Interviewer: What surface of the target does the binder cover?

Designer: A mostly helical patch on a MarR family transcriptional regulator from Streptomyces, where small and nonpolar side chains lie beside charged ones. The binder is an antibody Fv. Every structure and binding outcome here comes from computational prediction, and none has been measured.

Interviewer: The target sequence is: MPPPFTTATDRTLMLLPFDKWISIDAVARRAKIDKDTALSVMRAGRRRGVLRTRGKGTAQQVMRVHPGPRRTIRRSAEPER

The starting design is: VH: QVQLVQSGAEVKKPGSSVKVSCKASGGSISNQKISWVRQAPGQGLEWMGWIYAFFGLTNYAQKFQGRVIITADESSNTAYMELNSLKSEDTAVYYCAKIAVVFDDDDGSSTTSFFDIWGQGTMVTVSS VL: DIVLTQTPLSLPVSLGDQASISCRSSQSLLDSYGNNLLHWYLQKPGQSPKLLIYKASNRASGVPDRFSGSGSGTDFTLKISRVEAEDLGVYFCSQSFQLTLRTFGAGTKLELK

How do we keep track of residues and changes?

Designer: Numbering runs sequentially along each chain, with no antibody scheme. Binder residues are marked heavy or light, and all others belong to the target. Each step modifies the template, meaning the best design so far, and is compared with it.

Interviewer: The first step combines heavy p.Tyr52Phe in CDR-H2 with heavy p.Asp107Leu and p.Gly108His in CDR-H3. The tyrosine rests against target Thr37, while the other two only graze Arg29. What happens?

Designer: Predicted affinity is about the same, so the template stays. Phenylalanine still meets Thr37, neither new CDR-H3 residue holds a steady contact, and light Leu99 loses its contact with target Thr58. The tyrosine's hydroxyl seems dispensable, at least in this combination.

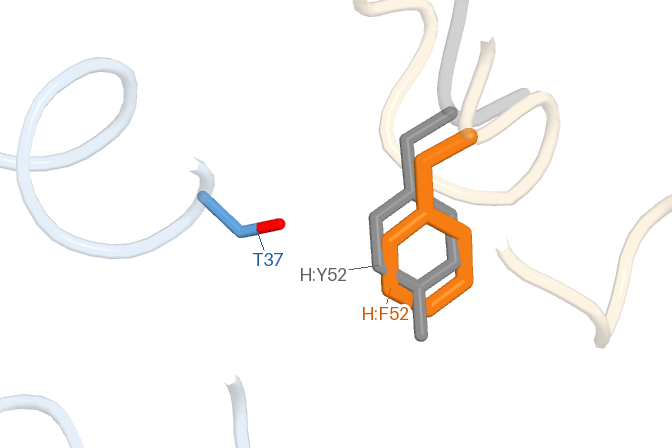
Heavy p.Tyr52Phe is shown beside target Thr37, with the old side chain gray, the new one orange and target residues blue. Here and below, any dashes link polar atoms that lie close in one sampled model; a bond that most other predictions lack is treated as absent in the text.

Interviewer: Heavy Phe103, in CDR-H3, lies against target Lys32 and Ile33. What does p.Phe103Tyr do?

Designer: It leaves predicted binding essentially level and is not kept. Tyrosine still leans on Lys32 and hydrogen bonds to the backbone of Lys32 and Ile33. Those bonds may merely offset the reduced packing on Ile33.

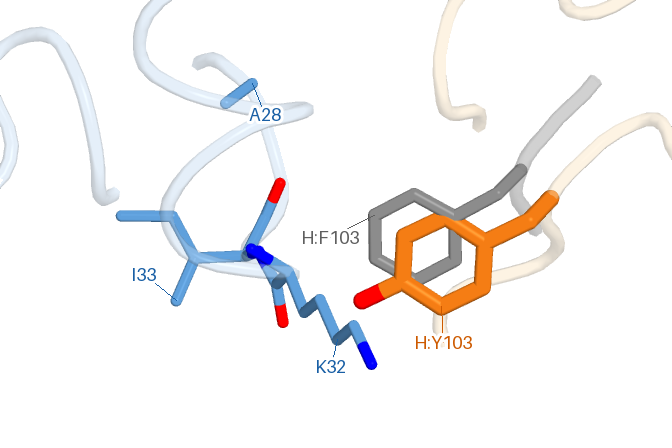
Heavy p.Phe103Tyr is shown with target Ala28, Lys32 and Ile33.

Interviewer: Next come heavy p.Tyr52Glu, p.Val101Met and p.Thr111Asp. The tyrosine contacts target Thr37, and in CDR-H3 the valine meets Ile33 and Asp34 while the threonine meets Ala28. How does that fare?

Designer: Predicted affinity decreases sharply, and the template stands. No reliable binding arrangement emerges, so there are no new contacts to read. Adding two acids near target Asp34 could cause repulsion, or methionine could crowd the site, but the changes cannot be separated.

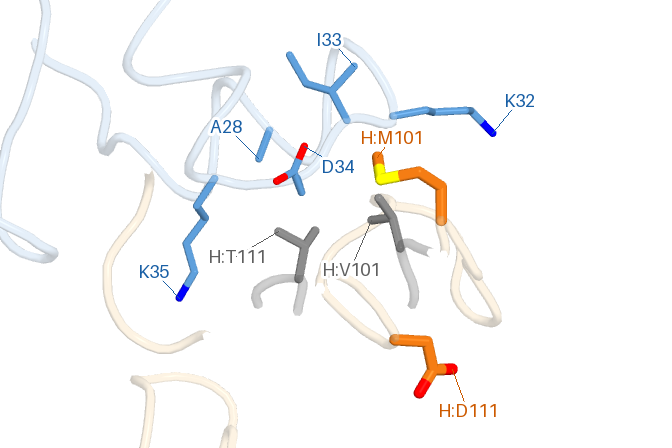
Heavy p.Thr111Asp and p.Val101Met are laid onto the template's pose, with target Ala28, Lys32, Ile33, Asp34 and Lys35.

Interviewer: What about heavy p.Lys33Arg, p.Ala53Thr and p.Ser109His? The CDR-H1 lysine forms a salt bridge with target Asp34 and a hydrogen bond to Thr37. The CDR-H2 alanine has no steady contact, and the CDR-H3 serine brushes Asp25 and Arg29.

Designer: That variant is predicted to bind far more weakly and is dropped. Again, its placement on the target is uncertain. Arginine keeps the charge, but its broader tip may not fit the lysine's site, though either other change could be responsible.

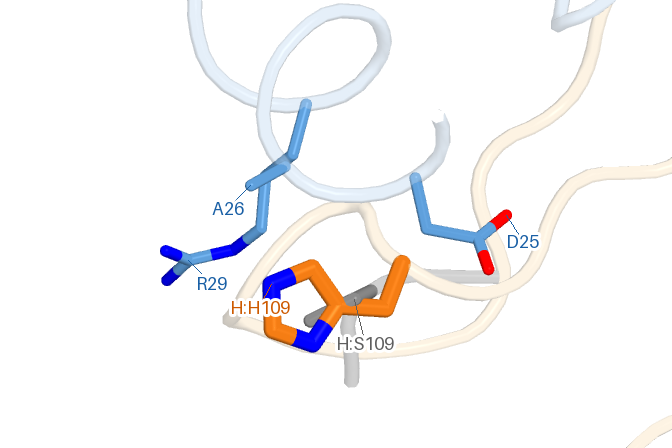
Heavy p.Ser109His is laid onto the template's pose, with target Asp25, Ala26 and Arg29.

Interviewer: Heavy Thr111 sits against target Ala28. What follows from p.Thr111Ser alone?

Designer: Predicted affinity increases, and this becomes the template. Serine only skims Ala28, Ile33, Asp34 and Lys35, and heavy Ser113 stops packing against Asp34, so the contacts do not explain the gain. Perhaps losing a methyl group lets the loop settle more comfortably.

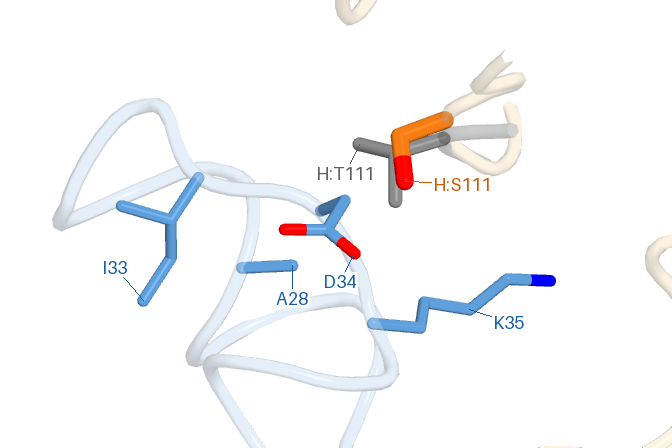
Heavy p.Thr111Ser is shown with target Ala28, Ile33, Asp34 and Lys35.

Interviewer: Heavy p.Phe103Val replaces the ring lying on target Lys32 and Ile33. What is the result?

Designer: The change is predicted to diminish binding, so phenylalanine stays. Valine makes no lasting contact with the target. It is hydrophobic too, but probably too short to reach.

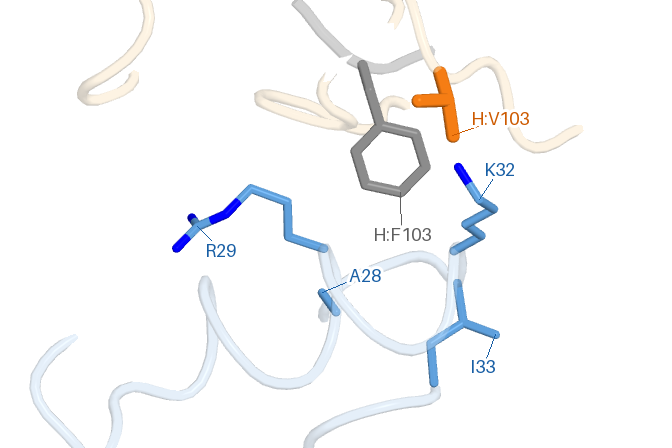
Heavy p.Phe103Val is shown with target Ala28, Arg29, Lys32 and Ile33.

Interviewer: In CDR-L1, light Tyr33 rests on target Asp25. How does light p.Tyr33Leu do?

Designer: Predicted affinity holds about steady, and the template is unchanged. Leucine has no stable contact with the target, which suggests that packing against Asp25 contributes little by itself.

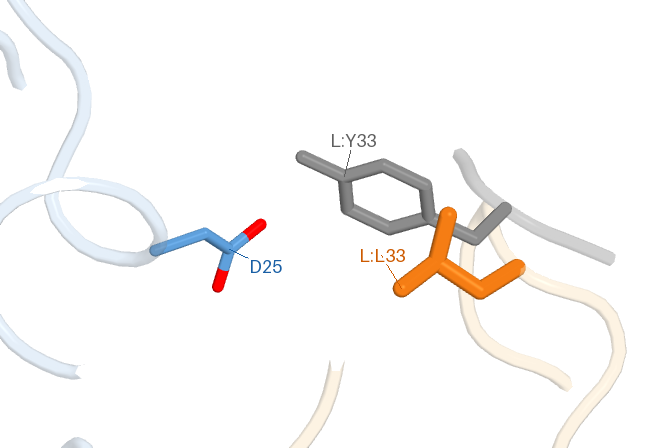
Light p.Tyr33Leu is shown with target Asp25.

Interviewer: And light p.Tyr33Phe, at that same tyrosine beside target Asp25?

Designer: Here predicted affinity decreases, and tyrosine is retained. Phenylalanine still packs against Asp25. It is tempting to blame the missing hydroxyl, but leucine lacks it too, so the contacts leave this result unexplained.

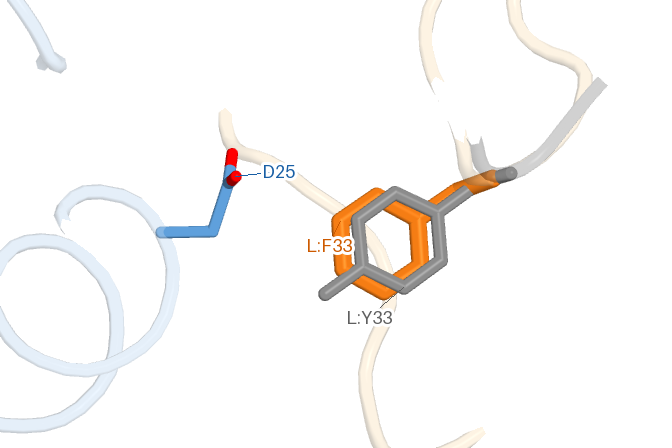
Light p.Tyr33Phe is shown with target Asp25.

Interviewer: The template's heavy Ser111 lightly touches target Ala28, Ile33, Asp34 and Lys35. What does p.Ser111Tyr bring?

Designer: A design predicted to bind more weakly, so serine remains. Tyrosine packs against Asp34 and Lys35 and hydrogen bonds to the Lys35 backbone. Since serine also outperforms threonine, I infer that bulk here costs more than added contacts repay.

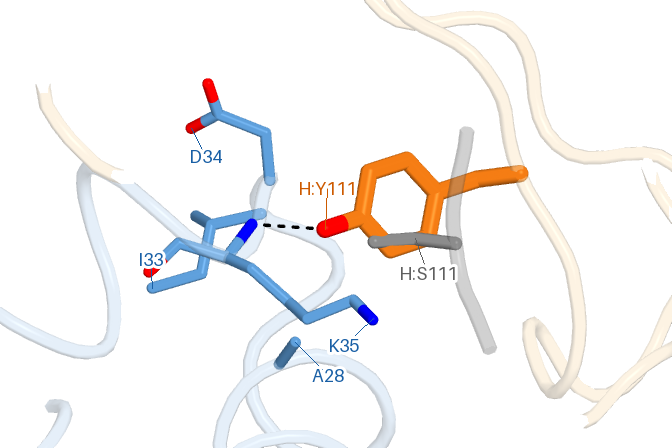
Heavy p.Ser111Tyr is shown with target Ala28, Ile33, Asp34 and Lys35.

Interviewer: Now take heavy p.Tyr52Trp with light p.Tyr33Asp and p.Leu99Tyr. The heavy tyrosine touches target Thr37, the light tyrosine touches Asp25, and the CDR-L3 leucine meets Lys35, Leu39 and Thr58. What happens?

Designer: Together they are predicted to diminish binding, and none is kept. Tryptophan adds a contact with Ile33, light Tyr99 adds Asp36, and heavy Ser113 and light Arg102 gain polar interactions with Asp34. However, heavy Trp50 loses its packing on Asp36, and heavy Phe55 on Thr37. Light Asp33 also sits close to the like charge of target Asp25, a plausible penalty that this step does not isolate.

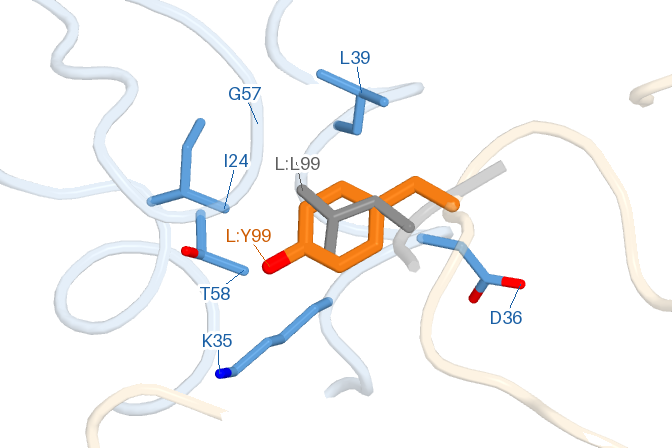
Light p.Leu99Tyr is shown with target Ile24, Lys35, Asp36, Leu39, Gly57 and Thr58.

Interviewer: Heavy Phe54, in CDR-H2, leans on target Ala8. What about p.Phe54Glu?

Designer: It is predicted to boost binding and joins the template. Glutamate keeps the Ala8 contact, and the two backbones now share a hydrogen bond. An acid may also suit this spot better than a nonpolar ring because target Arg11 is nearby, although no salt bridge appears at this step.

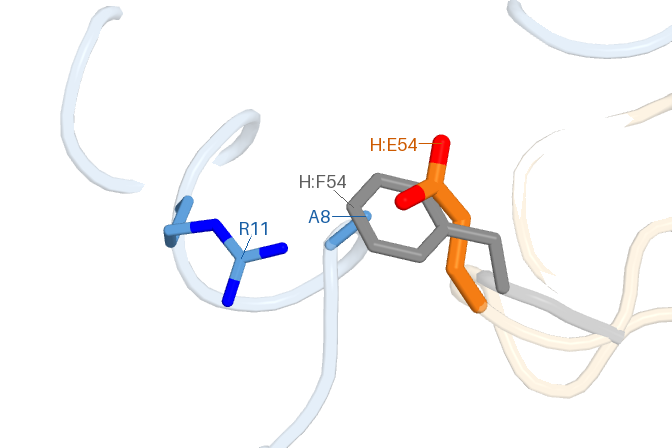
Heavy p.Phe54Glu is shown with target Ala8 and Arg11.

Interviewer: The next step makes heavy p.Glu54Asp, p.Leu57Phe and p.Ser109Arg. The glutamate holds target Ala8, the CDR-H2 leucine touches Ser40, and the serine now has a backbone hydrogen bond with Arg29. How does it come out?

Designer: Predicted affinity decreases, so the template stays. Aspartate only grazes Ala8 and Arg11, and arginine merely brushes Asp25 and Arg29, while phenylalanine spreads across Thr37, Ser40 and Val41. The lost hydrogen bonds may outweigh that wider packing, but no single change can be blamed.

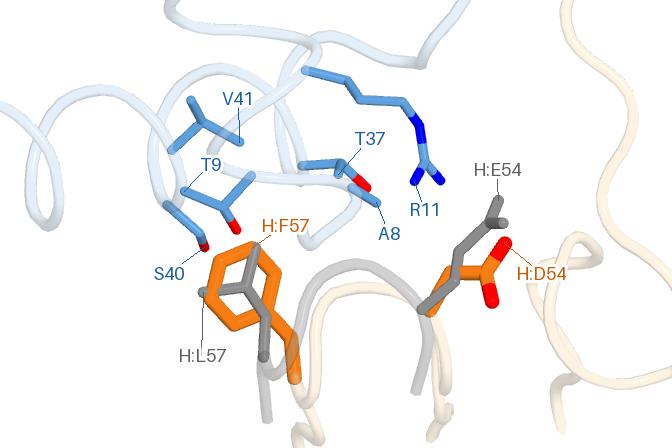
Heavy p.Leu57Phe and p.Glu54Asp are shown with target Ala8, Thr9, Arg11, Thr37, Ser40 and Val41.

Interviewer: Heavy Phe55, in CDR-H2, contacts target Ala8, Thr9, Ile33, Thr37 and Val41, with a backbone hydrogen bond to Thr9. What does p.Phe55Leu do?

Designer: The variant is predicted to bind more weakly and is set aside. Leucine keeps only the Ala8 packing and the Thr9 bond. Heavy Glu54 trades its Ala8 hydrogen bond for a salt bridge with Arg11, heavy Ser113 bonds to Asp34, and heavy Phe103 loses Ile33. The ring probably fills a space between target helices that leucine cannot span.

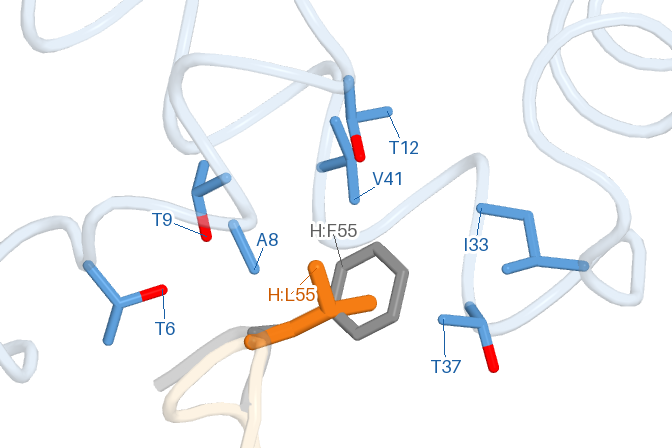
Heavy p.Phe55Leu is shown with target Thr6, Ala8, Thr9, Thr12, Ile33, Thr37 and Val41.

Interviewer: In this template, heavy Phe103 covers target Ala28, Arg29, Lys32 and Ile33. How does p.Phe103Asp fare?

Designer: Predicted affinity decreases, and the ring is retained. Aspartate finds no steady partner despite the positive charges nearby. Heavy Glu54 gains a salt bridge with Arg11 and heavy Ser113 a hydrogen bond to Asp34, while heavy Ser110 loses its bond to Lys35. Taken with valine and tyrosine, this suggests the position needs an aromatic ring's reach.

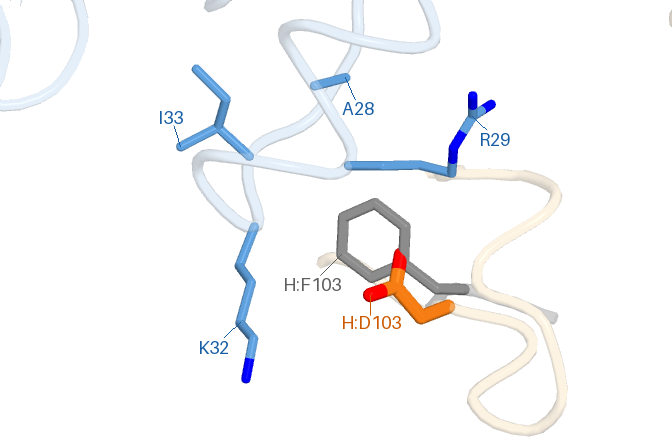
Heavy p.Phe103Asp is shown with target Ala28, Arg29, Lys32 and Ile33.

Interviewer: Consider heavy p.Asp106Gly and p.Asp107Glu in CDR-H3, with light p.Thr100Phe in CDR-L3. Heavy Asp106 has a backbone hydrogen bond to target Arg29, heavy Asp107 has no steady contact, and light Thr100 skims Asp36 and Leu39. What is the outcome?

Designer: This design is predicted to bind more tightly and becomes the template. Glycine keeps the Arg29 bond, the new glutamate stays unengaged, and phenylalanine packs against Asp36 and Leu39 with a backbone hydrogen bond to Asp36. Heavy Glu54 shifts its backbone bond from Ala8 to Thr6 and pairs with Arg11, while hydrogen bonds from heavy Phe55 to Thr9 and heavy Ser110 to Lys35 disappear. The new packing may help, but the gain belongs to the three changes together.

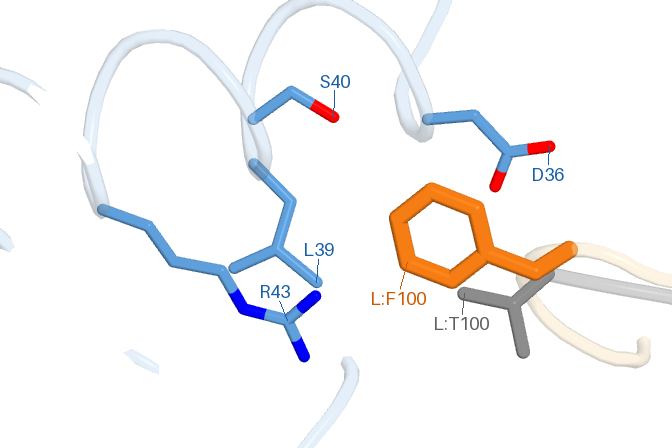
Light p.Thr100Phe is shown with target Asp36, Leu39, Ser40 and Arg43.

Interviewer: Heavy Gly108 has no stable contact with the target. What about p.Gly108Asp?

Designer: Predicted binding is much the same, so glycine stays. Aspartate hydrogen bonds to target Ser23, and heavy Glu107 gains a backbone bond with Arg29 and a salt bridge with Arg30. Such polar contacts may do little more than replace those with water.

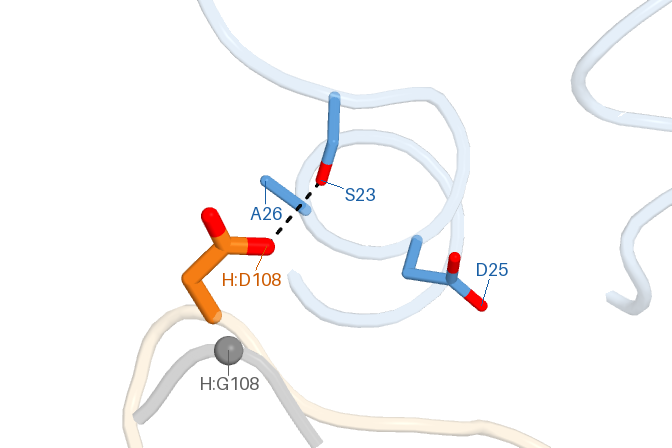
Heavy p.Gly108Asp is shown with target Ser23, Asp25 and Ala26.

Interviewer: Which design is best overall?

Designer: The one carrying heavy p.Phe54Glu, p.Asp106Gly, p.Asp107Glu and p.Thr111Ser with light p.Thr100Phe. It is predicted to bind far more tightly than the start, with a confidently modelled interface. Its sequence is: VH: QVQLVQSGAEVKKPGSSVKVSCKASGGSISNQKISWVRQAPGQGLEWMGWIYAEFGLTNYAQKFQGRVIITADESSNTAYMELNSLKSEDTAVYYCAKIAVVFDDGEGSSSTSFFDIWGQGTMVTVSS VL: DIVLTQTPLSLPVSLGDQASISCRSSQSLLDSYGNNLLHWYLQKPGQSPKLLIYKASNRASGVPDRFSGSGSGTDFTLKISRVEAEDLGVYFCSQSFQLFLRTFGAGTKLELK

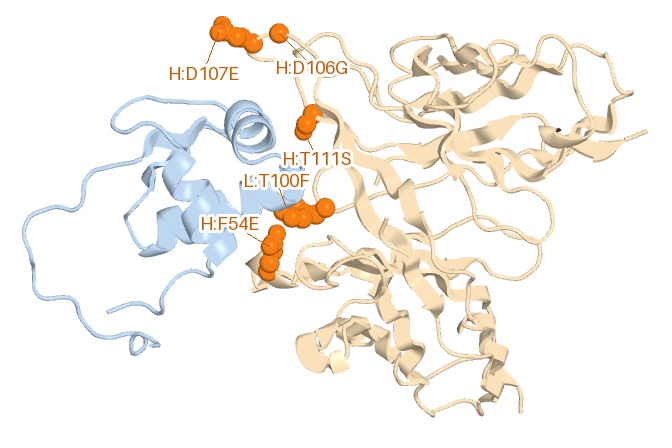
The whole final complex is shown with the target pale blue, the binder pale orange and side chains that differ from the start as orange spheres.

Interviewer: So what does this target want from a binder?

Designer: The predictions favor aromatic rings at heavy 55, against target Ala8, Thr9, Ile33, Thr37 and Val41, and at heavy 103, over Ala28, Arg29 and Lys32. They favor glutamate at heavy 54, near Arg11, and a small serine at heavy 111. Lysine at heavy 33, paired with Asp34, and phenylalanine at light 100, on Asp36 and Leu39, also feature, though their support comes only from combined changes.

They argue against shrinking the rings at heavy 55 and 103, adding bulk at heavy 111, putting phenylalanine at light 33 and, more tentatively, placing acids near target Asp25 or Asp34. Extra contacts alone are a poor guide, since several variants gain them with no increase in predicted affinity.